# Fitting a nanobody to a PemK/MazF family toxin

The site on this type II toxin-antitoxin system PemK/MazF family toxin posed a mixed chemical problem. Its strands offered hydrophobic side chains, while the neighbouring loops carried lysines, asparagines and an arginine. A binder had to cover the greasy surface while accommodating the polar groups around it.

The target sequence: MRIGEIILIPFPFSELNKTKVRPAVVITETKDKYKDLVVSAISSVVPKNLSEREFVIESGNMNNLRVNSIVKTDRIVTVKRNEMIAELGKLTGKELQTFKSILTEMIR

The starting nanobody: QVKLEESGGGLVQAGRSLRLSCAASEHLFSLNLIGWFRQAPGKERESVAVIVIGNGSTSYADSVKGRFTISRDNAKKTLYLQMNSLKPEDTAVYYCAAGGKRDPYYLSWGQGTQVTVSS

Folding the sequences together gives this model.
């Protein structure tokens, strides 16, 4: 998996509802034999004011999202590789540059 | 909400093949995604094979790549899973699941069909 790929995962913030899934953006893989996926959450709820660590992505054929969404770049989790449900697509080149920039700024 | 009904499960010897069917209550092109999941005794449910309807792309679990093939017949509103070279490890209840266009992140599930692979 490469940075900027968009995948569908089980809902990682609620253990109570296994019927719900959500999209996420791949950051990297773990460097062990498991190659688990480090991801940022995608939300379909677009707030009135975005934080500096959020950006809009437009739904379309490249990402197969239902609606325009936001990447919550600092909502980072590691998920087991075998829990990935589907590959939906990827960020555009411009969106990928924004994603990388925010990730870089977060650690300064 | 879409209703899903699986069929085609059964007892089969290792190395043999089985085809599962999933009948949907609405046209498959009206969905966002549809796929097969399975749950073995004492294990968590895992995805097996999924079609993203918008772009037609398929995703397979690593454990089934090259052996299982997901396909669909839009006219019959039916999803298929061709399972070749079955192994005892494939023994599970197989579920069909789908996300609709309006609420694609809440999956509707079928009742499941048992597949048992004997060694």
């Amino acid at each position: 998996m490469r940075i900027g790929e968009i995948i569908l995962i089980p809902f990682p913030f609620s253990e109570l509802n296994k019927t719900k899934v959500r999209p996420a953006v791949v950051i990297t893989e773990t460097k062990d034999k498991y190659k688990d996926l480090v991801v940022s959450a995608i939300s379909s709820v677009v707030p009135k004011n975005l934080s500096e660590r959020e950006f809009v992505i437009e739904s379309g054929n490249m990402n197969n999202l239902r609606v325009n969404s936001i990447v919550k770049t600092d909502r980072i989790v590691t998920v087991k590789r075998n829990e990935m449900i589907a590959e939906l697509g990827k960020l555009t080149g411009k969106e990928l540059q924004t994603f990388k920039s925010i990730l870089t700024e977060m650690i300064r | 909400q879409v209703k899903l009904e699986e069929s085609g499960g059964g007892l089969v010897q290792a190395g043999r093949s089985l085809r599962l069917s999933c009948a949907a209550s609405e046209h498959l092109f009206s969905l966002n995604l549809i796929g097969w999941f399975r749950q073995a005794p004492g294990k968590e449910r895992e995805s097996v094979a999924v079609i993203v309807i918008g772009n037609g792309s398929t995703s397979y679990a690593d454990s089934v790549k090259g052996r299982f093939t997901i396909s669909r017949d839009n006219a019959k509103k039916t999803l298929y899973l061709q399972m070749n070279s079955l192994k005892p490890e494939d023994t599970a209840v197989y579920y069909c699941a789908a996300g609709g266009k309006r609420d694609p992140y809440y999956l509707s599930w079928g009742q499941g069909t048992q597949v048992t692979v004997s060694s």

Numbering ran sequentially along each chain, not by an antibody scheme. All structures and binding outcomes were computed, and none was checked by experiment. In each round, a script edited the best design so far, called the reference.

## G54→R and G100→S

Binder G54, in CDR2, only grazed target N64, and G100, in CDR3, had no stable contact. Computed binding stayed about level, so the reference stood. R54 lay against target G60 and N64 and hydrogen-bonded to N61 and the L65 backbone, but these extra contacts brought no net benefit.

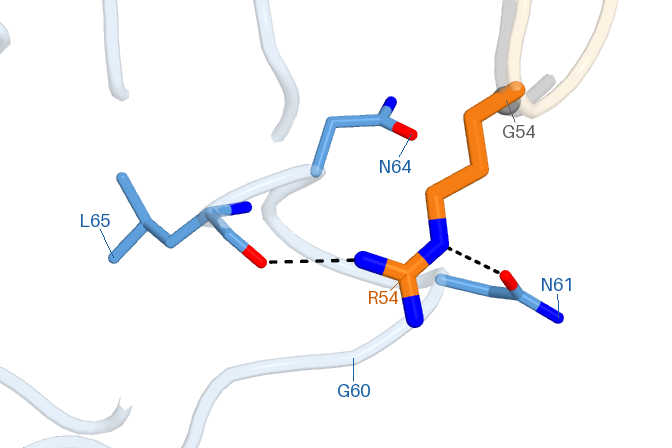
G54→R beside target G60, N61, N64 and L65, with the old side chain gray, the new one orange and target residues blue. In every panel, a dashed line is a polar contact in that particular model; the text counts only contacts that most of the models share.

## K101→E and P104→G

Both CDR3 residues met target R66, K101 through a backbone hydrogen bond and P104 by packing. Computed binding went down, and the pair was dropped. E101 only brushed R66, and G104 made no lasting contact. The loop may have shifted, though neither edit could be blamed alone.

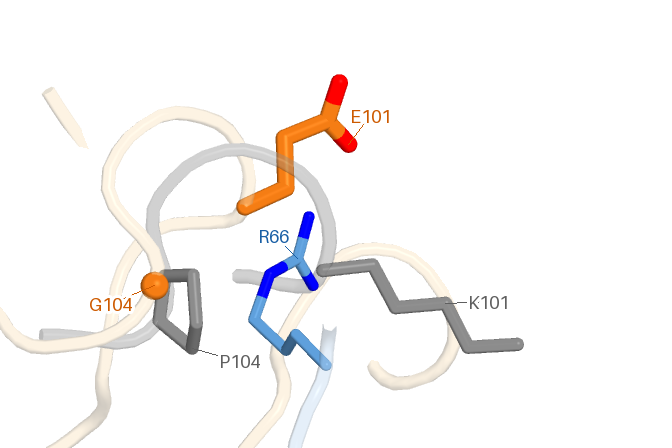
K101→E and P104→G near target R66.

## G54→V and S59→T

Binder G54 skimmed target N64, while S59 rested on A86 and hydrogen-bonded to the E87 backbone. By the model, the variant was about as likely to bind, and it was not kept. V54 packed against N64, and T59 preserved serine's contacts while adding target I85, plausibly because threonine kept the hydroxyl and added a methyl.

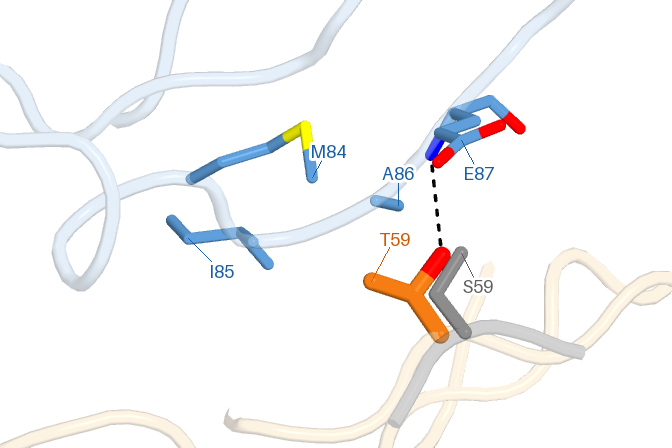
S59→T beside target M84, I85, A86 and E87.

## R102→K and Y105→K

In CDR3, R102 hardly reached target R66, whereas Y105 lay on target L8, V21 and P23 and paired backbones with V21. Computed binding fell sharply, and both edits were discarded. No reliable bound arrangement emerged. A charged lysine probably suited that hydrophobic patch poorly, although it was not tested alone.

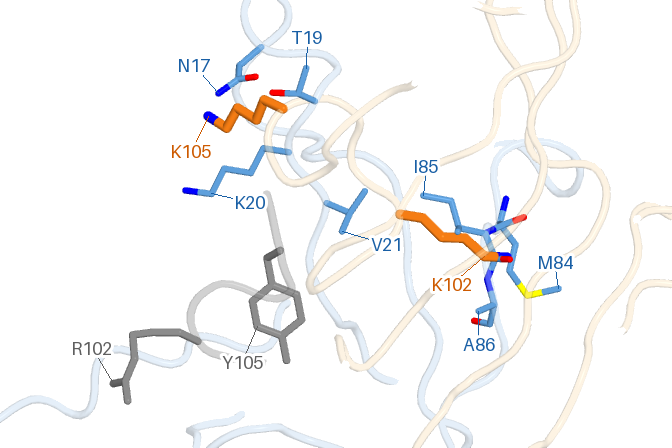
Y105→K and R102→K laid onto the earlier design's pose, near target T19, K20, V21 and I85.

## G54→Y and Y105→H

This round changed binder G54, at the edge of target N64, and Y105, on the patch around target V21. The model made this variant less likely to bind, so the reference remained. Its placement was uncertain, leaving no contacts to show which edit mattered.

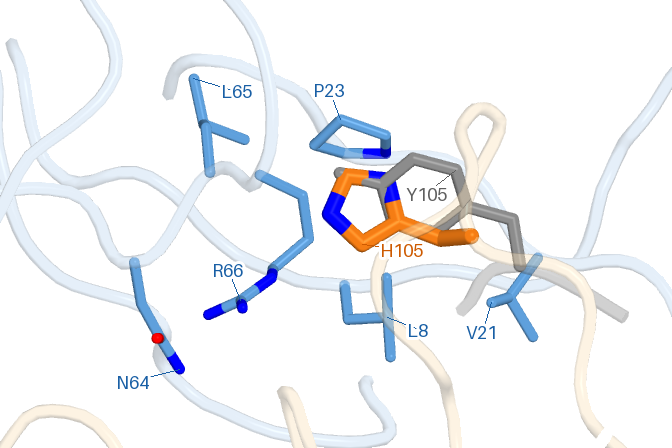
Y105→H with target L8, V21, P23 and R66.

## V52→L and Y106→F

Binder V52, in CDR2, sat against target N64 and L88, and Y106, in CDR3, against target K20. Computed binding hardly moved, and neither edit was retained. L52 and F106 kept the same partners, suggesting room for a larger aliphatic group and little need for the tyrosine hydroxyl.

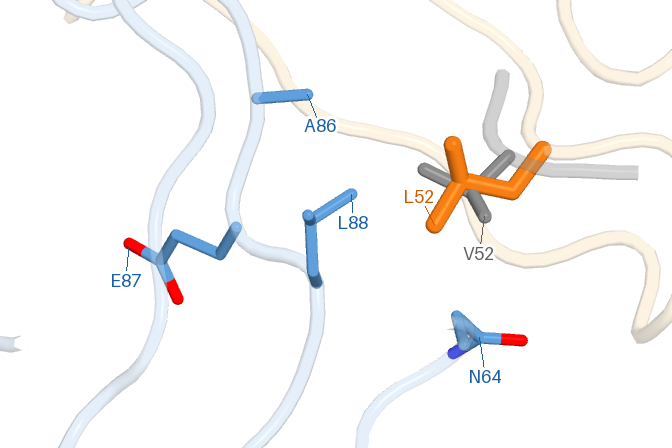
V52→L beside target N64 and L88.

## V52→N and K101→R

Binder V52 touched target N64 and L88, while the K101 backbone bonded to target R66. This pair was far less likely to bind, by the model, and was rejected. The complex could not be placed with confidence. A polar amide against L88 was one plausible cause, but the arginine could also have contributed.

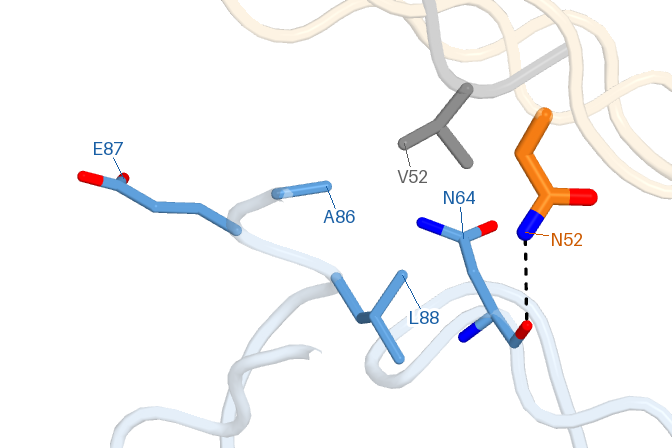
V52→N near target N64, A86, E87 and L88.

## G54→R and G99→I

Binder G54 had only its glancing contact with target N64, and G99, in CDR3, had no steady partner. Computed binding went up, and this became the reference.

R54 again packed on target G60 and N64 and bonded to N61 and the L65 backbone. I99 lightly touched target L8 and V21, and binder D103 gained a salt bridge to target K18. Since arginine had brought no gain alongside S100, the benefit may have depended on the combination, perhaps with isoleucine steadying CDR3.

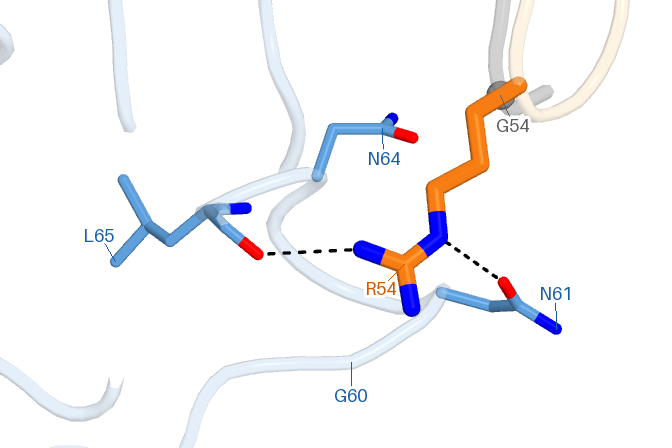
G54→R among target G60, N61, N64 and L65.

## V50→T and L107→N

Binder V50 rested on target A86, while L107 touched target I85 and paired backbones with T19. Computed binding dropped steeply, and the reference was unchanged. There was no dependable structure to inspect, but both edits put polar groups at hydrophobic contacts, where shedding water was probably costly.

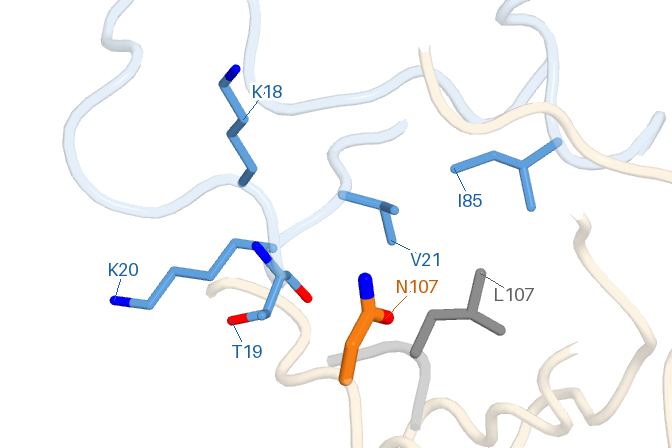
L107→N near target T19, V21 and I85.

## P104→E and Y106→E

In CDR3, P104 leaned on target R66, and Y106 on target K18 and K20. The model found binding about equally likely, so the edits were set aside. E104 had no stable partner, E106 packed on target T19, and the salt bridge to K18 disappeared. Placing acids near basic residues apparently did not ensure ion pairs.

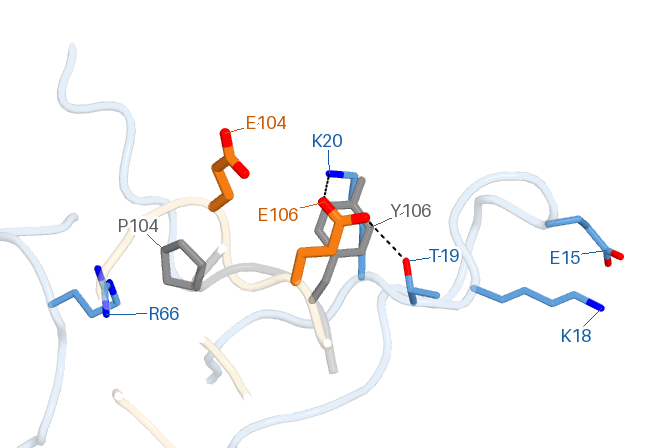
Y106→E and P104→E with target K18, T19, K20 and R66.

## N32→S and Y105→H

Binder N32, in CDR1, just reached target R66, and Y105 now held mainly its backbone bond to target V21. Computed binding held steady, as did the reference. S32 made no regular contact, while H105 kept the backbone bond, which may explain why the smaller ring was tolerated here.

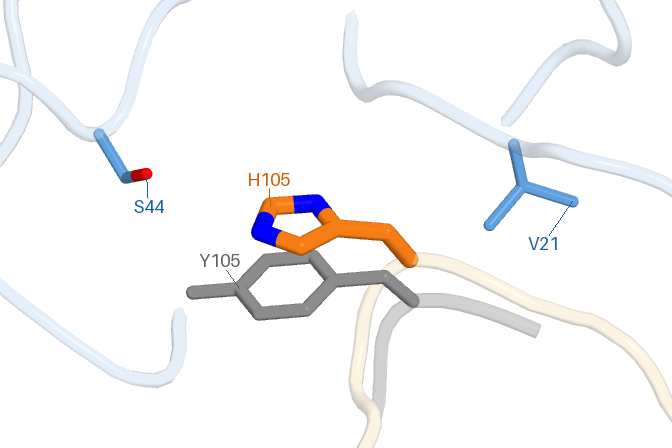
Y105→H beside target V21 and S44.

## Y106→D and L107→S

Binder Y106 lay along target K18 and K20, and L107 met target I85 and the T19 backbone. Binding became much less likely, by the model, and the pair was abandoned. No trustworthy pose remained. As with asparagine, a polar residue at 107 may have cost hydrophobic packing, though the aspartate's share was unknown.

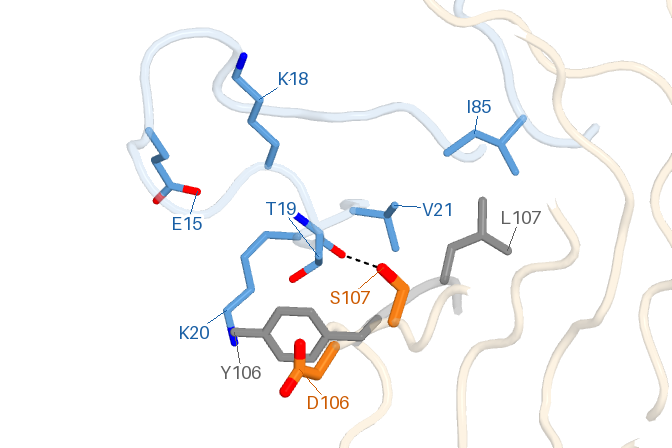
L107→S and Y106→D near target K18, T19, K20 and I85.

## D103→E and Y106→W

Binder D103 formed the salt bridge to target K18, and Y106 covered K18 and K20. There was no clear change in computed binding, and the reference stayed. E103 kept the bridge, while W106 spread across target E15, K18, T19 and K20. Broader coverage of this polar loop seemed to be worth little.

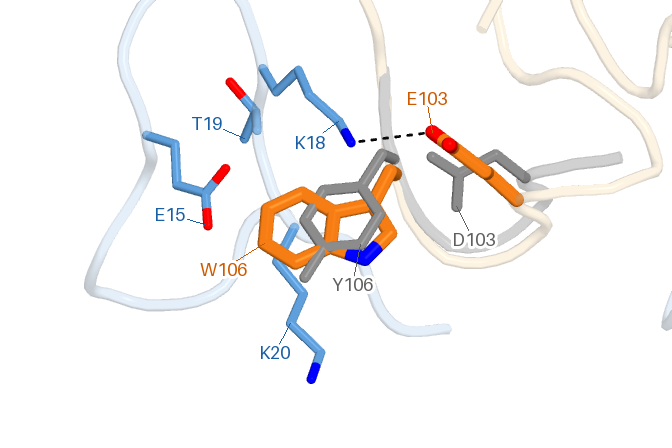
Y106→W and D103→E with target E15, K18, T19 and K20.

## R54→Y and L107→V

Binder R54 hydrogen-bonded to target N61 and the L65 backbone, while L107 touched target I85 and bonded to T19. Computed binding went far down, and neither edit survived. Y54 merely grazed N61 and N64. V107 kept the backbone bond but packed on target T19 and V21 instead of I85. Losing arginine's bonds, leucine's reach or both could have been responsible.

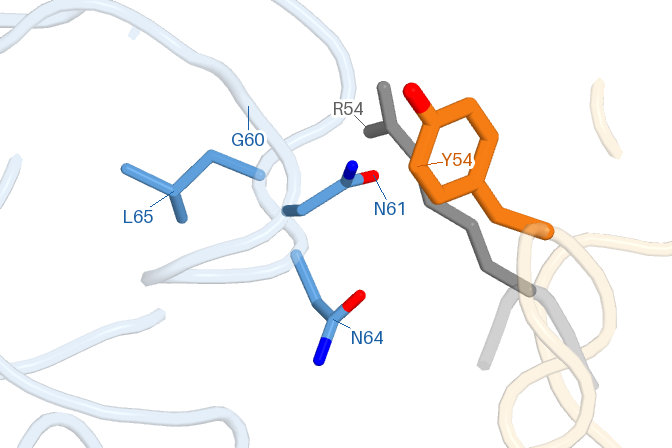
R54→Y beside target G60, N61, N64 and L65.

## N32→Y and Y106→E

Binder N32 scarcely met target R66, and Y106 rested on target K18 and K20. By the model, this variant was more likely to bind, and both edits were carried forward.

Y32 packed against R66 and hydrogen-bonded to the target's N64 backbone, while E106 lay on T19 and K20. The ring's longer reach offered a plausible explanation, since E106 had earlier appeared in a neutral pair, but tyrosine was not tested alone.

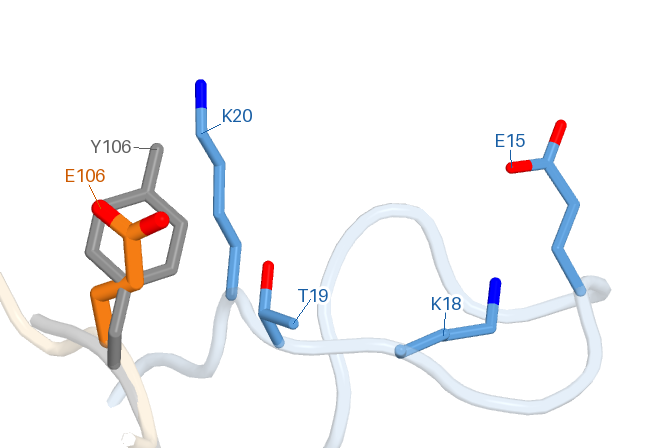
Y106→E near target E15, K18, T19 and K20.

## P104→E and E106→I

Binder P104 now only brushed target R66, and E106 touched target T19 and K20. Computed binding rose, making this the reference. E104 and I106 only skimmed R66 and T19, respectively. Binder S59 regained packing on target A86, while hydrogen bonds from binder R54 to N61 and from G100 to R66 were lost. The contacts did not explain the gain.

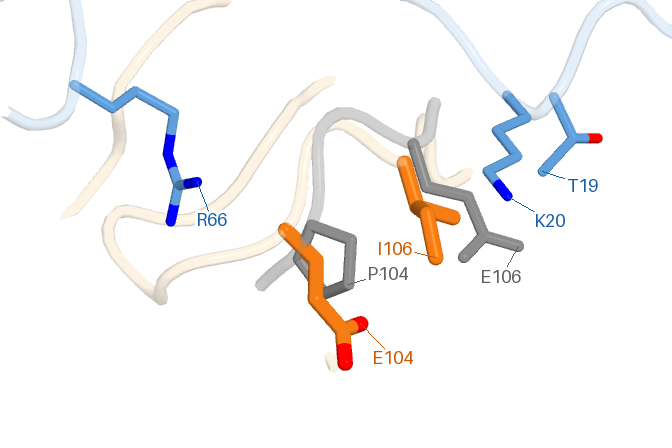
E106→I and P104→E with target T19, K20 and R66.

## N32→Y, G54→R, G99→I, P104→E and Y106→I together

That reference was the best design overall, with computed binding far above the start.

Its sequence: QVKLEESGGGLVQAGRSLRLSCAASEHLFSLYLIGWFRQAPGKERESVAVIVIRNGSTSYADSVKGRFTISRDNAKKTLYLQMNSLKPEDTAVYYCAAIGKRDEYILSWGQGTQVTVSS

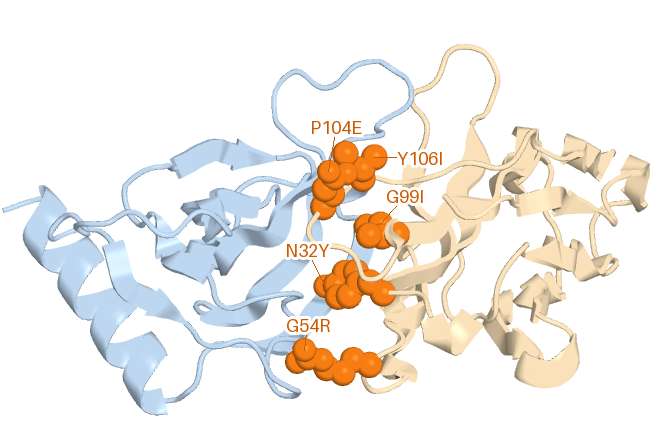
The whole final complex, with the target pale blue, the binder pale orange and side chains that differ from the start as orange spheres.

The predictions favored hydrophobic cover for the target's strands. Binder F37 and V50 met target I85, Y105 lay over L8, V21 and P23, and L107 touched V21. Binder positions 105 and 107 also paired backbones with target V21 and T19.

Around that core, they favored long side chains able to hydrogen-bond to the target backbone: binder R54 reached G60 and L65, and Y32 reached N64 while packing on R66. The CDR3 backbone also held target R66. Isoleucine at binder position 99 accompanied a gain, while positions 104 and 106 accepted varied chemistry.

The predictions argued against polar replacements at binder positions 50, 52 and 107, shortening L107, tyrosine at 54, lysine at 105 and replacing K101. Each of those warnings came from paired edits, so each remained an inference.